Scientist: Our minibinder covers a surface of a bacterial HNH endonuclease where an exposed loop lies beside helices bearing hydrophobic and charged side chains.

The target is: MERVYLSRKLRDLVAERANHACEYCKINEQDTALSCAIDHIISLKHGGSNEADNLAYACVFCNRYKGSDIGSIIWETKDFVRFYHPRWDVWEEHFQFQQTQIKPLTPIGNVTAKILCFNEPNRILERQYLLGE

The starting binder is: DFDPEDEYEYNDFESLLIQFAKKFNLEGHKDELEREFEKEFKRFKKNNDDYDELELFDFFMSFLLKFLRKVRKR

A model of the two together, with the target as the first chain:
Amino acid sequence: MERVYLSRKLRDLVAERANHACEYCKINEQDTALSCAIDHIISLKHGGSNEADNLAYACVFCNRYKGSDIGSIIWETKDFVRFYHPRWDVWEEHFQFQQTQIKPLTPIGNVTAKILCFNEPNRILERQYLLGE
Amino acid sequence: DFDPEDEYEYNDFESLLIQFAKKFNLEGHKDELEREFEKEFKRFKKNNDDYDELELFDFFMSFLLKFLRKVRKR
Repeated sequence: MERVYLSRKLRDLVAERANHACEYCKINEQDTALSCAIDHIISLKHGGSNEADNLAYACVFCNRYKGSDIGSIIWETKDFVRFYHPRWDVWEEHFQFQQTQIKPLTPIGNVTAKILCFNEPNRILERQYLLGE
Repeated sequence: DFDPEDEYEYNDFESLLIQFAKKFNLEGHKDELEREFEKEFKRFKKNNDDYDELELFDFFMSFLLKFLRKVRKR
């Protein structure tokens, strides 16, 4: 009988499905200082399930900064906008790599990059070849 | 050293330092890693009376990245 929350099989499925890369910022796990974690895309706090279609592989930075949040406010318009969803969305529609920076392209991309801190100094440092080699 | 076992923060750091050292083949630097972490964490606590979980996380990740860069330049 599998555990109620996250079985070993489910954890392995999520990691393999992601090709062992963060599904938010796309850094390969080999290049991260610490191993990736399993993220509830819609947090349990907001009613998200423990099923594979609500799970993502995430680096420690993305997982920690996202926490239980599911979106944020664009203050110019006062609109609430949900985060990028690895199971629903196409990454290239919302983000573009510019060397070690990740440029958001849409409102979803903007709130995601801001709250998950895609471009803070530690993130840039981790993406530079200082850690990947 | 009878730190409470229910303090996941302390256990998380020790476990994470072991994971980091193993990942980068730094087991031979484990004593240095632990000694430097204790030193920098003590300094961090001294300078930051009211840190939150994200500030602590940022400190820890910055420490790991700086340590890795230092040992790779050797």

How do they meet?

Colleague: Binder helix 2 lies along the target loop from Thr32 to Ser35. Helix 4 covers target Val60, Phe61, Arg64 and Tyr65 and reaches Asn122 and Leu125. All structures and binding effects here are computed predictions, not measurements.

Scientist: What about changing binder glutamine 19 to glutamate and arginine 69 to glutamine?

Colleague: Gln19 hydrogen-bonds to the backbone of target Ser35, and Arg69 grazes target Leu125. This mutant is predicted to bind better and becomes the parent sequence. Glu19 keeps that bond, adds one to the serine side chain and packs against target Leu34. That may explain the gain, though Gln69 could contribute.

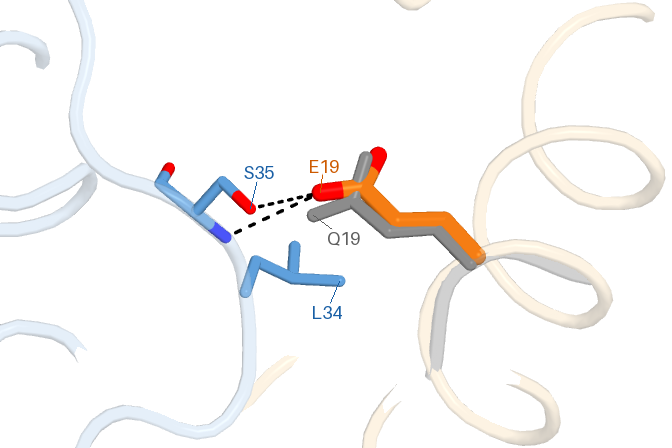
Glutamine 19 to glutamate near target Leu34 and Ser35, with the old side chain gray, the new orange and target residues blue. In every panel, a dashed line is a polar contact in that particular model; the text counts only contacts that most of the models share.

Scientist: Leucine 54 to glycine, with leucine 68 to tyrosine?

Colleague: Leu54 rests on target Arg64 and Tyr65; Leu68 has no stable partner. Predicted binding is far worse. Tyr68 reaches target Leu130, but Gly54 gives up its packing and may loosen the helix.

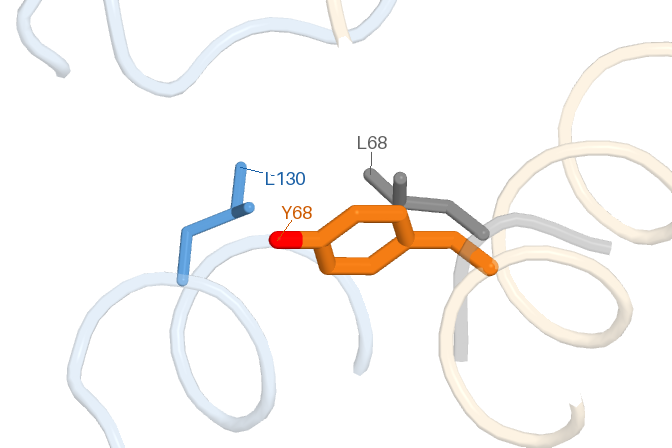
Leucine 68 to tyrosine, with target Leu130.

Scientist: Aspartate 3 to glutamate and leucine 64 to alanine?

Colleague: Asp3 brushes target Asn63 and Gly67, while Leu64 covers target Ala33 and Leu34. The mutant is predicted to bind far worse. The pose shifts, Glu3 holds no contact, and Ala64 only grazes Ala33, probably too short to cover that hydrophobic loop.

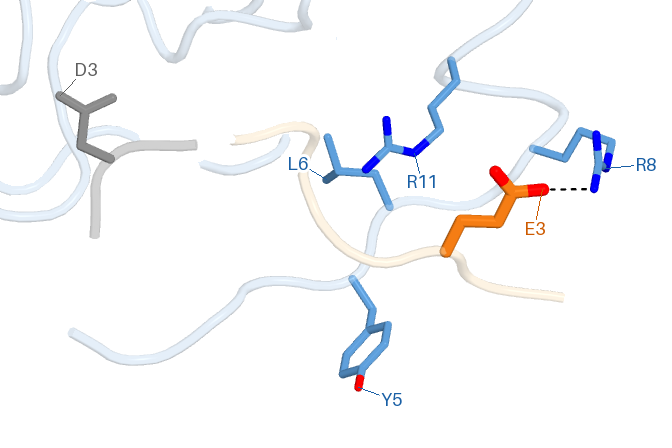
Aspartate 3 to glutamate near target Tyr5, Leu6, Arg8 and Arg11, with the old binder overlaid on the new pose.

Scientist: How about glutamate 5 to proline and aspartate 58 to serine?

Colleague: Glu5 has no lasting contact; Asp58 hydrogen-bonds to target Tyr65 and, through its backbone, Asn122. The prediction is worse binding. Ser58 trades the Tyr65 bond for another to Asn122, but proline disturbing helix 1 could be the real cost.

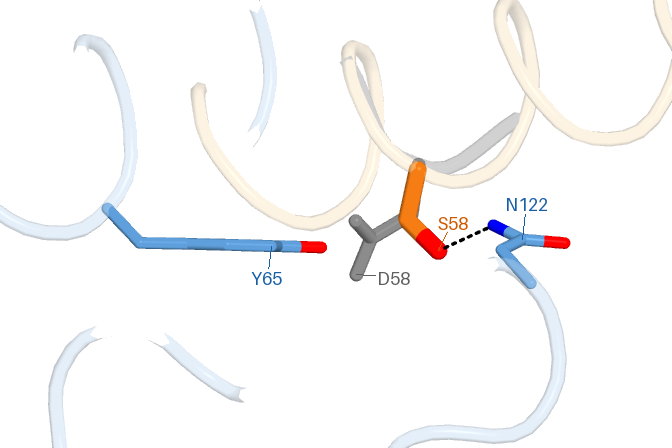
Aspartate 58 to serine, with target Tyr65 and Asn122.

Scientist: Aspartate 1 to glutamate, plus leucine 68 to phenylalanine?

Colleague: Asp1 skims target Ser43, Leu44 and Ser68, and Leu68 is unengaged. This pair is predicted to bind worse. Phe68 meets target Tyr129 and Leu130, but binder Phe57, Asp58 and Leu64 each lose a contact, so the ring may unsettle the helix's fit.

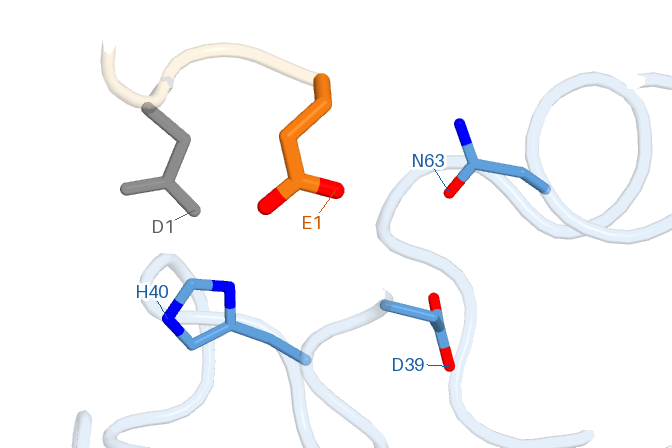
Aspartate 1 to glutamate near target Asp39, His40 and Asn63, with the old binder overlaid.

Scientist: Glutamate 19 to aspartate and leucine 65 to threonine?

Colleague: Glu19 holds target Leu34 and Ser35; Leu65 sits among target Phe61, Asn122, Leu125 and Glu126. Binding is predicted to be far worse. No reliable pose emerges, so contacts cannot explain it, though shorter reach or lost hydrophobic bulk might.

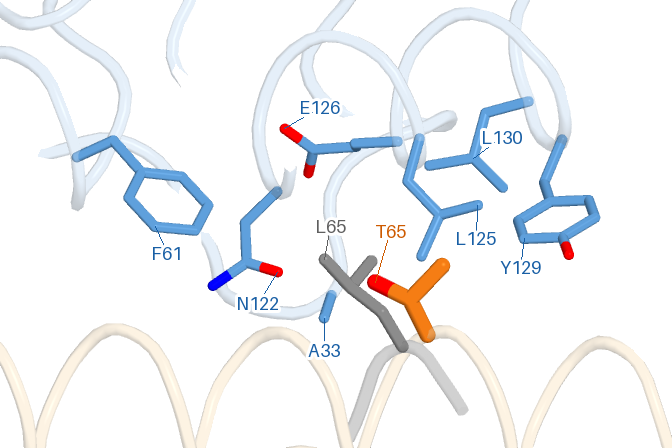
Leucine 65 to threonine amid target residues including Phe61, Asn122, Leu125 and Glu126.

Scientist: What of proline 4 to asparagine with phenylalanine 57 to methionine?

Colleague: Pro4 lacks a regular partner, whereas Phe57 spans target Val60, Phe61, Arg64 and Tyr65. The mutant is predicted to bind much worse. In a shifted pose, Asn4 grazes target Arg3 and Met57 retains only Phe61, suggesting that this patch needs a broad ring.

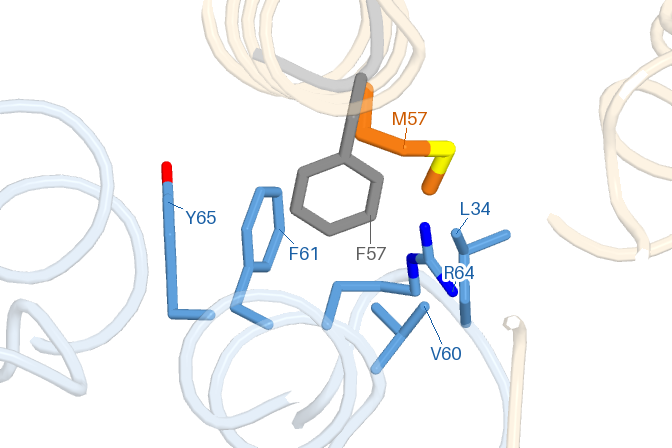
Phenylalanine 57 to methionine, with target Leu34, Val60, Phe61, Arg64 and Tyr65.

Scientist: Phenylalanine 24 to histidine and glutamine 69 to methionine?

Colleague: Phe24 leans on target Thr32 and Ala33; Gln69 brushes target Leu125 and Tyr129. Predicted to bind better, this becomes the parent sequence. His24 hydrogen-bonds to the backbone of both loop residues, which a phenyl ring cannot do, and Met69 packs against Leu125 and Tyr129. Either could supply the gain.

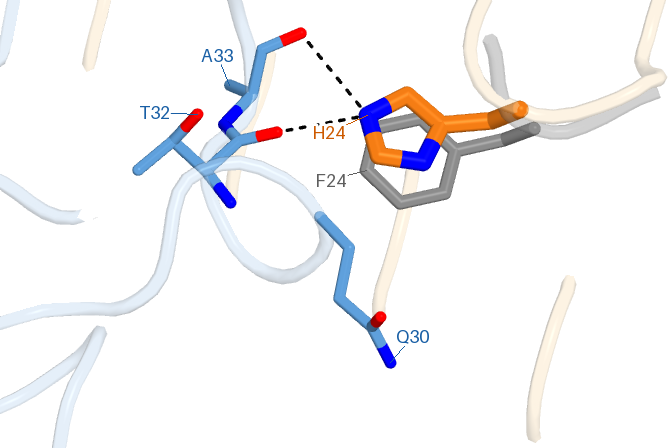
Phenylalanine 24 to histidine, with target Gln30, Thr32 and Ala33.

Scientist: Leucine 54 to lysine, with aspartate 58 to serine?

Colleague: Leu54 contacts target Arg64 and Tyr65, and Asp58 bonds to target Tyr65 and Asn122. Predicted binding is about unchanged. Lys54 still lies against Tyr65, and Ser58's extra Asn122 bond may offset its lost Tyr65 bond.

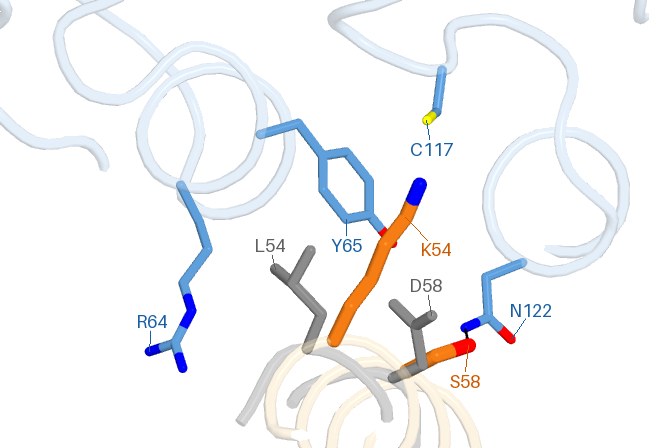
Leucine 54 to lysine and aspartate 58 to serine, with target Arg64, Tyr65, Cys117 and Asn122.

Scientist: And aspartate 50 to histidine with aspartate 58 to serine?

Colleague: Asp50 has no stable contact, while Asp58 has those same two bonds. This is predicted to bind about as well as the parent sequence. The pose shifts, His50 stays free and Ser58 again favors target Asn122, so the Tyr65 bond looks replaceable.

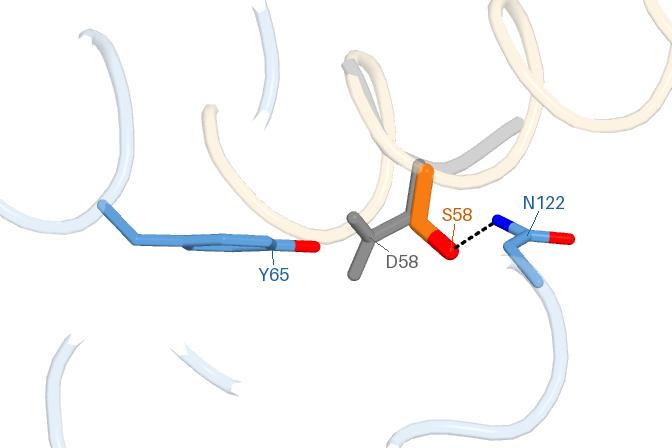
Aspartate 58 to serine beside target Tyr65 and Asn122.

Scientist: Methionine 61 to leucine and serine 62 to glycine?

Colleague: Met61 bridges target Leu34 and Phe61; Ser62 grazes target Asn122. Far worse binding is predicted. The binder moves, and Leu61 keeps Phe61 but exchanges Leu34 for target Asn122 and Arg123. A branched side chain may fit poorly where flexible methionine lay.

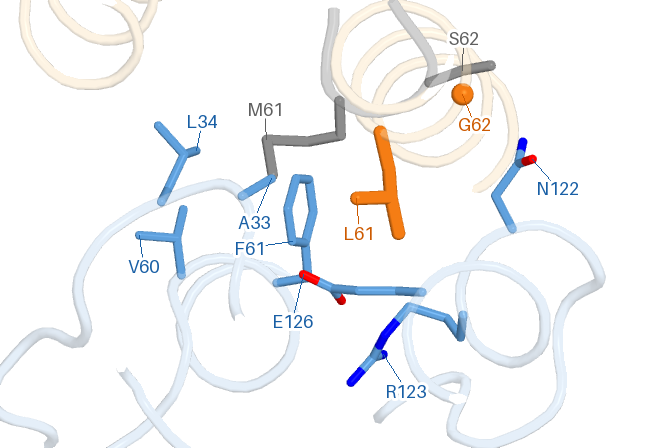
Methionine 61 to leucine and serine 62 to glycine, with target residues including Leu34, Phe61 and Asn122.

Scientist: What if leucine 54 to lysine accompanies methionine 61 to leucine?

Colleague: Leu54 covers target Arg64 and Tyr65, and Met61 target Leu34 and Phe61. The mutant is predicted to bind worse. Lys54 touches target Tyr65 and Cys117. Leu61 again leaves Leu34, and binder Phe20, Lys23 and His24 lose loop contacts, perhaps because the pose shifts.

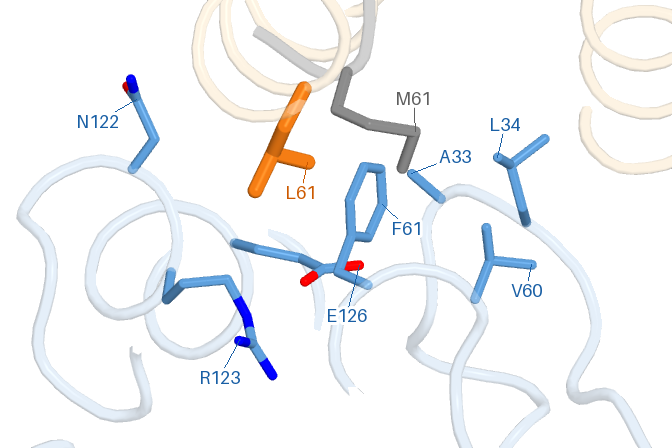
Methionine 61 to leucine amid target residues including Leu34, Phe61 and Arg123.

Scientist: Aspartate 12 to glutamate with methionine 61 to leucine?

Colleague: Asp12 has no regular partner; Met61 links target Leu34 and Phe61. Predicted binding is far worse, despite a new salt bridge from Glu12 to target Arg64. All three Leu61 mutants shift and lose that position's Leu34 contact, which implicates leucine without isolating it.

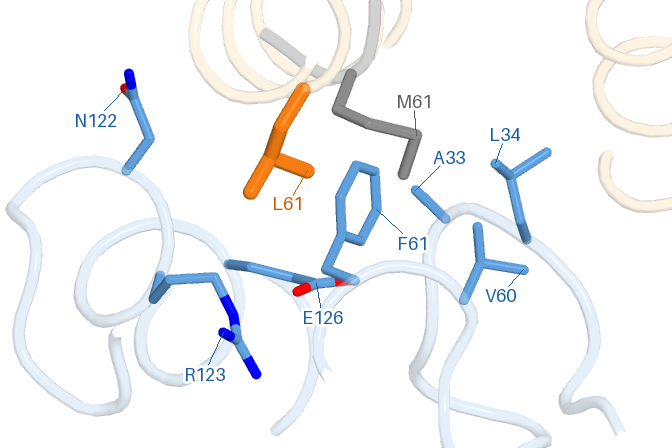
Methionine 61 to leucine near target residues including Ala33, Leu34, Phe61 and Glu126.

Scientist: Glutamate 53 to aspartate and phenylalanine 57 to methionine?

Colleague: Glu53 forms a salt bridge with target Arg64, and Phe57 covers the patch around target Phe61. These are predicted to make binding far worse. The shorter Asp53 loses the bridge, and Met57 misses target Val60 and Tyr65. Both losses plausibly matter.

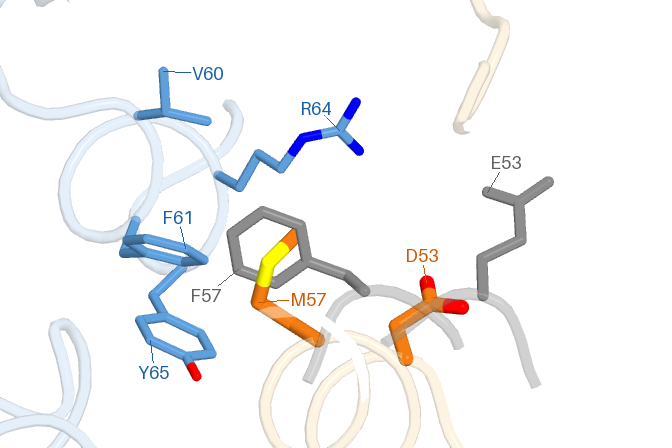
Glutamate 53 to aspartate and phenylalanine 57 to methionine, with target Val60, Phe61, Arg64 and Tyr65.

Scientist: Aspartate 1 to histidine, plus phenylalanine 60 to methionine?

Colleague: Asp1 now has no lasting contact, and Phe60 just reaches target Leu34. The mutant is predicted to bind worse. Neither new residue engages the target, and binder Leu64 loses target Ala33, so Phe60 may support its neighbors.

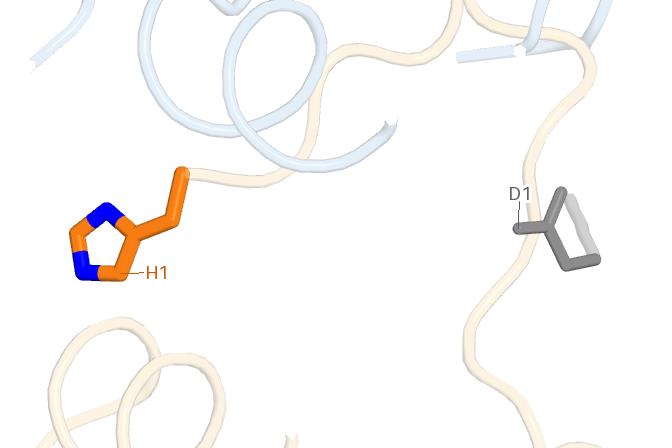
Aspartate 1 to histidine, with the old binder overlaid and no target residue close enough to draw.

Scientist: Proline 4 to histidine and arginine 72 to glutamate?

Colleague: Pro4 is unengaged; Arg72 rests on target Tyr129. Predicted binding stays about level. His4 only skims the target, and Glu72 keeps the Tyr129 contact, which apparently depends little on charge.

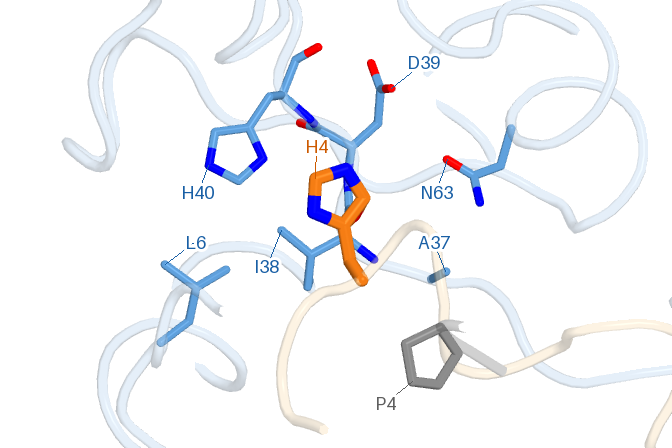
Proline 4 to histidine near target residues including Leu6 and Ile38, with the old binder overlaid.

Scientist: Phenylalanine 2 to serine and proline 4 to glycine?

Colleague: Of these, only Phe2 has a partner, target Arg3. The mutant is predicted to bind much the same. Neither replacement holds a contact, so that packing seems dispensable.

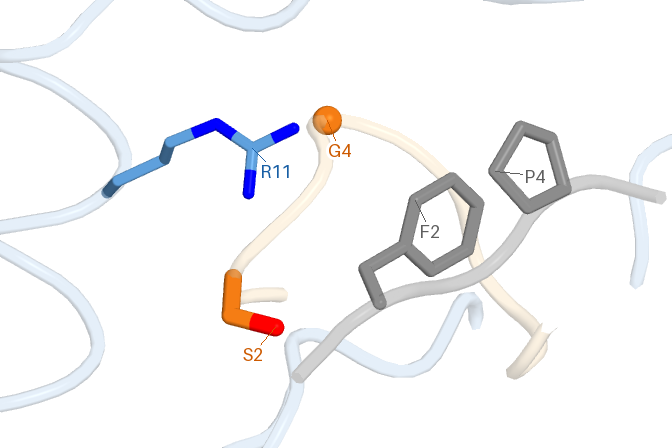
Phenylalanine 2 to serine and proline 4 to glycine near target Arg11, with the old binder overlaid.

Scientist: Phenylalanine 2 to leucine and proline 4 to lysine?

Colleague: Again Phe2 starts against target Arg3, with Pro4 free. Essentially no change in binding is predicted. The pose shifts and neither new residue engages, suggesting that this end contributes little.

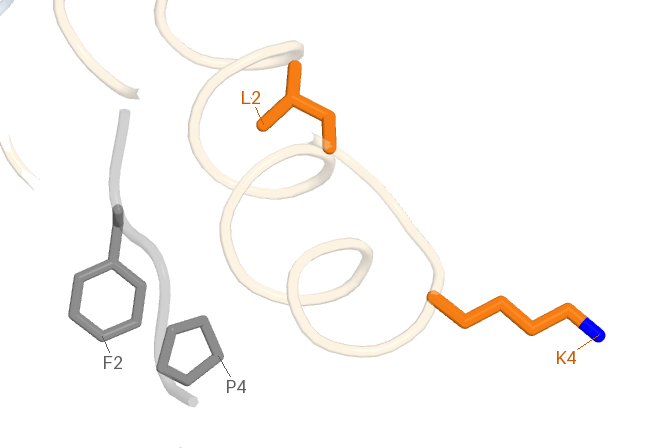
Phenylalanine 2 to leucine and proline 4 to lysine, with the old binder overlaid and no target residue nearby.

Scientist: Leucine 54 to lysine with serine 62 to glycine?

Colleague: Leu54 lies on target Arg64 and Tyr65, and Ser62 brushes target Asn122. This mutant is predicted to bind better and becomes the parent sequence. Gly62 still brushes Asn122, while Lys54 keeps Tyr65 and forms a salt bridge with target Glu120, possibly easing that residue's repulsion of binder Asp58. The earlier Lys54 mutants lack this bridge and show no gain, so lysine alone cannot take the credit.

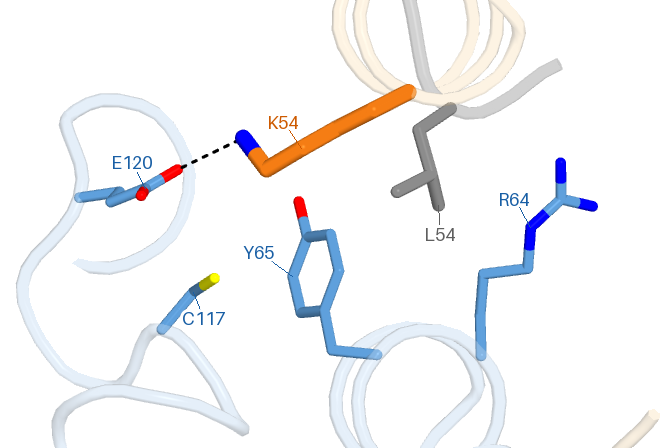
Leucine 54 to lysine, with target Arg64, Tyr65, Cys117 and Glu120.

Scientist: Which design comes out best overall?

Colleague: That one, which is predicted to bind far better than the start. It carries Glu19, His24, Lys54, Gly62 and Met69.

Its sequence is: DFDPEDEYEYNDFESLLIEFAKKHNLEGHKDELEREFEKEFKRFKKNNDDYDEKELFDFFMGFLLKFLMKVRKR

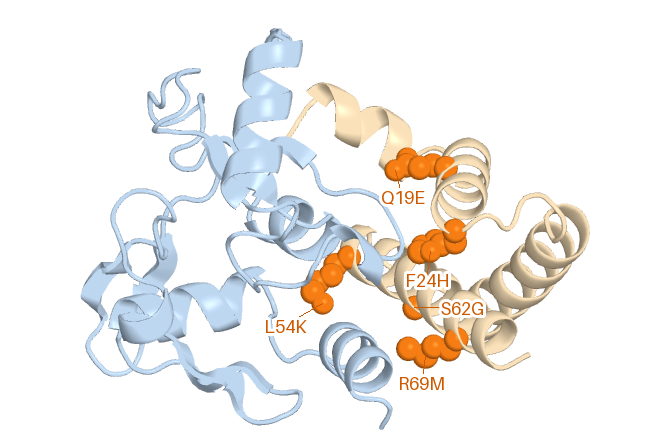
The final complex, with the target pale blue, the binder pale orange and side chains that differ from the start as orange spheres.

Scientist: So what does this target want from a binder?

Colleague: The predictions favor a hydrophobic face on binder helix 4: aromatic Phe57 over the target's Phe61 patch, flexible Met61 reaching target Leu34, and full-sized leucines at 64 and 65. Nonpolar Met69 extends that face to target Leu125 and Tyr129.

Around it, they favor hydrogen-bonding side chains at binder positions 19, 23 and 24 along the target loop, and complementary charges, with Glu53 facing target Arg64 and Lys54 facing target Glu120. Binder positions 2, 4 and 72 appear tolerant.

Because the substitutions come in pairs, individual roles remain inferences. Still, the predictions argue against shrinking binder residues 57, 60, 64 or 65, placing leucine at 61, stripping 54 to glycine, or adding a ring at 68.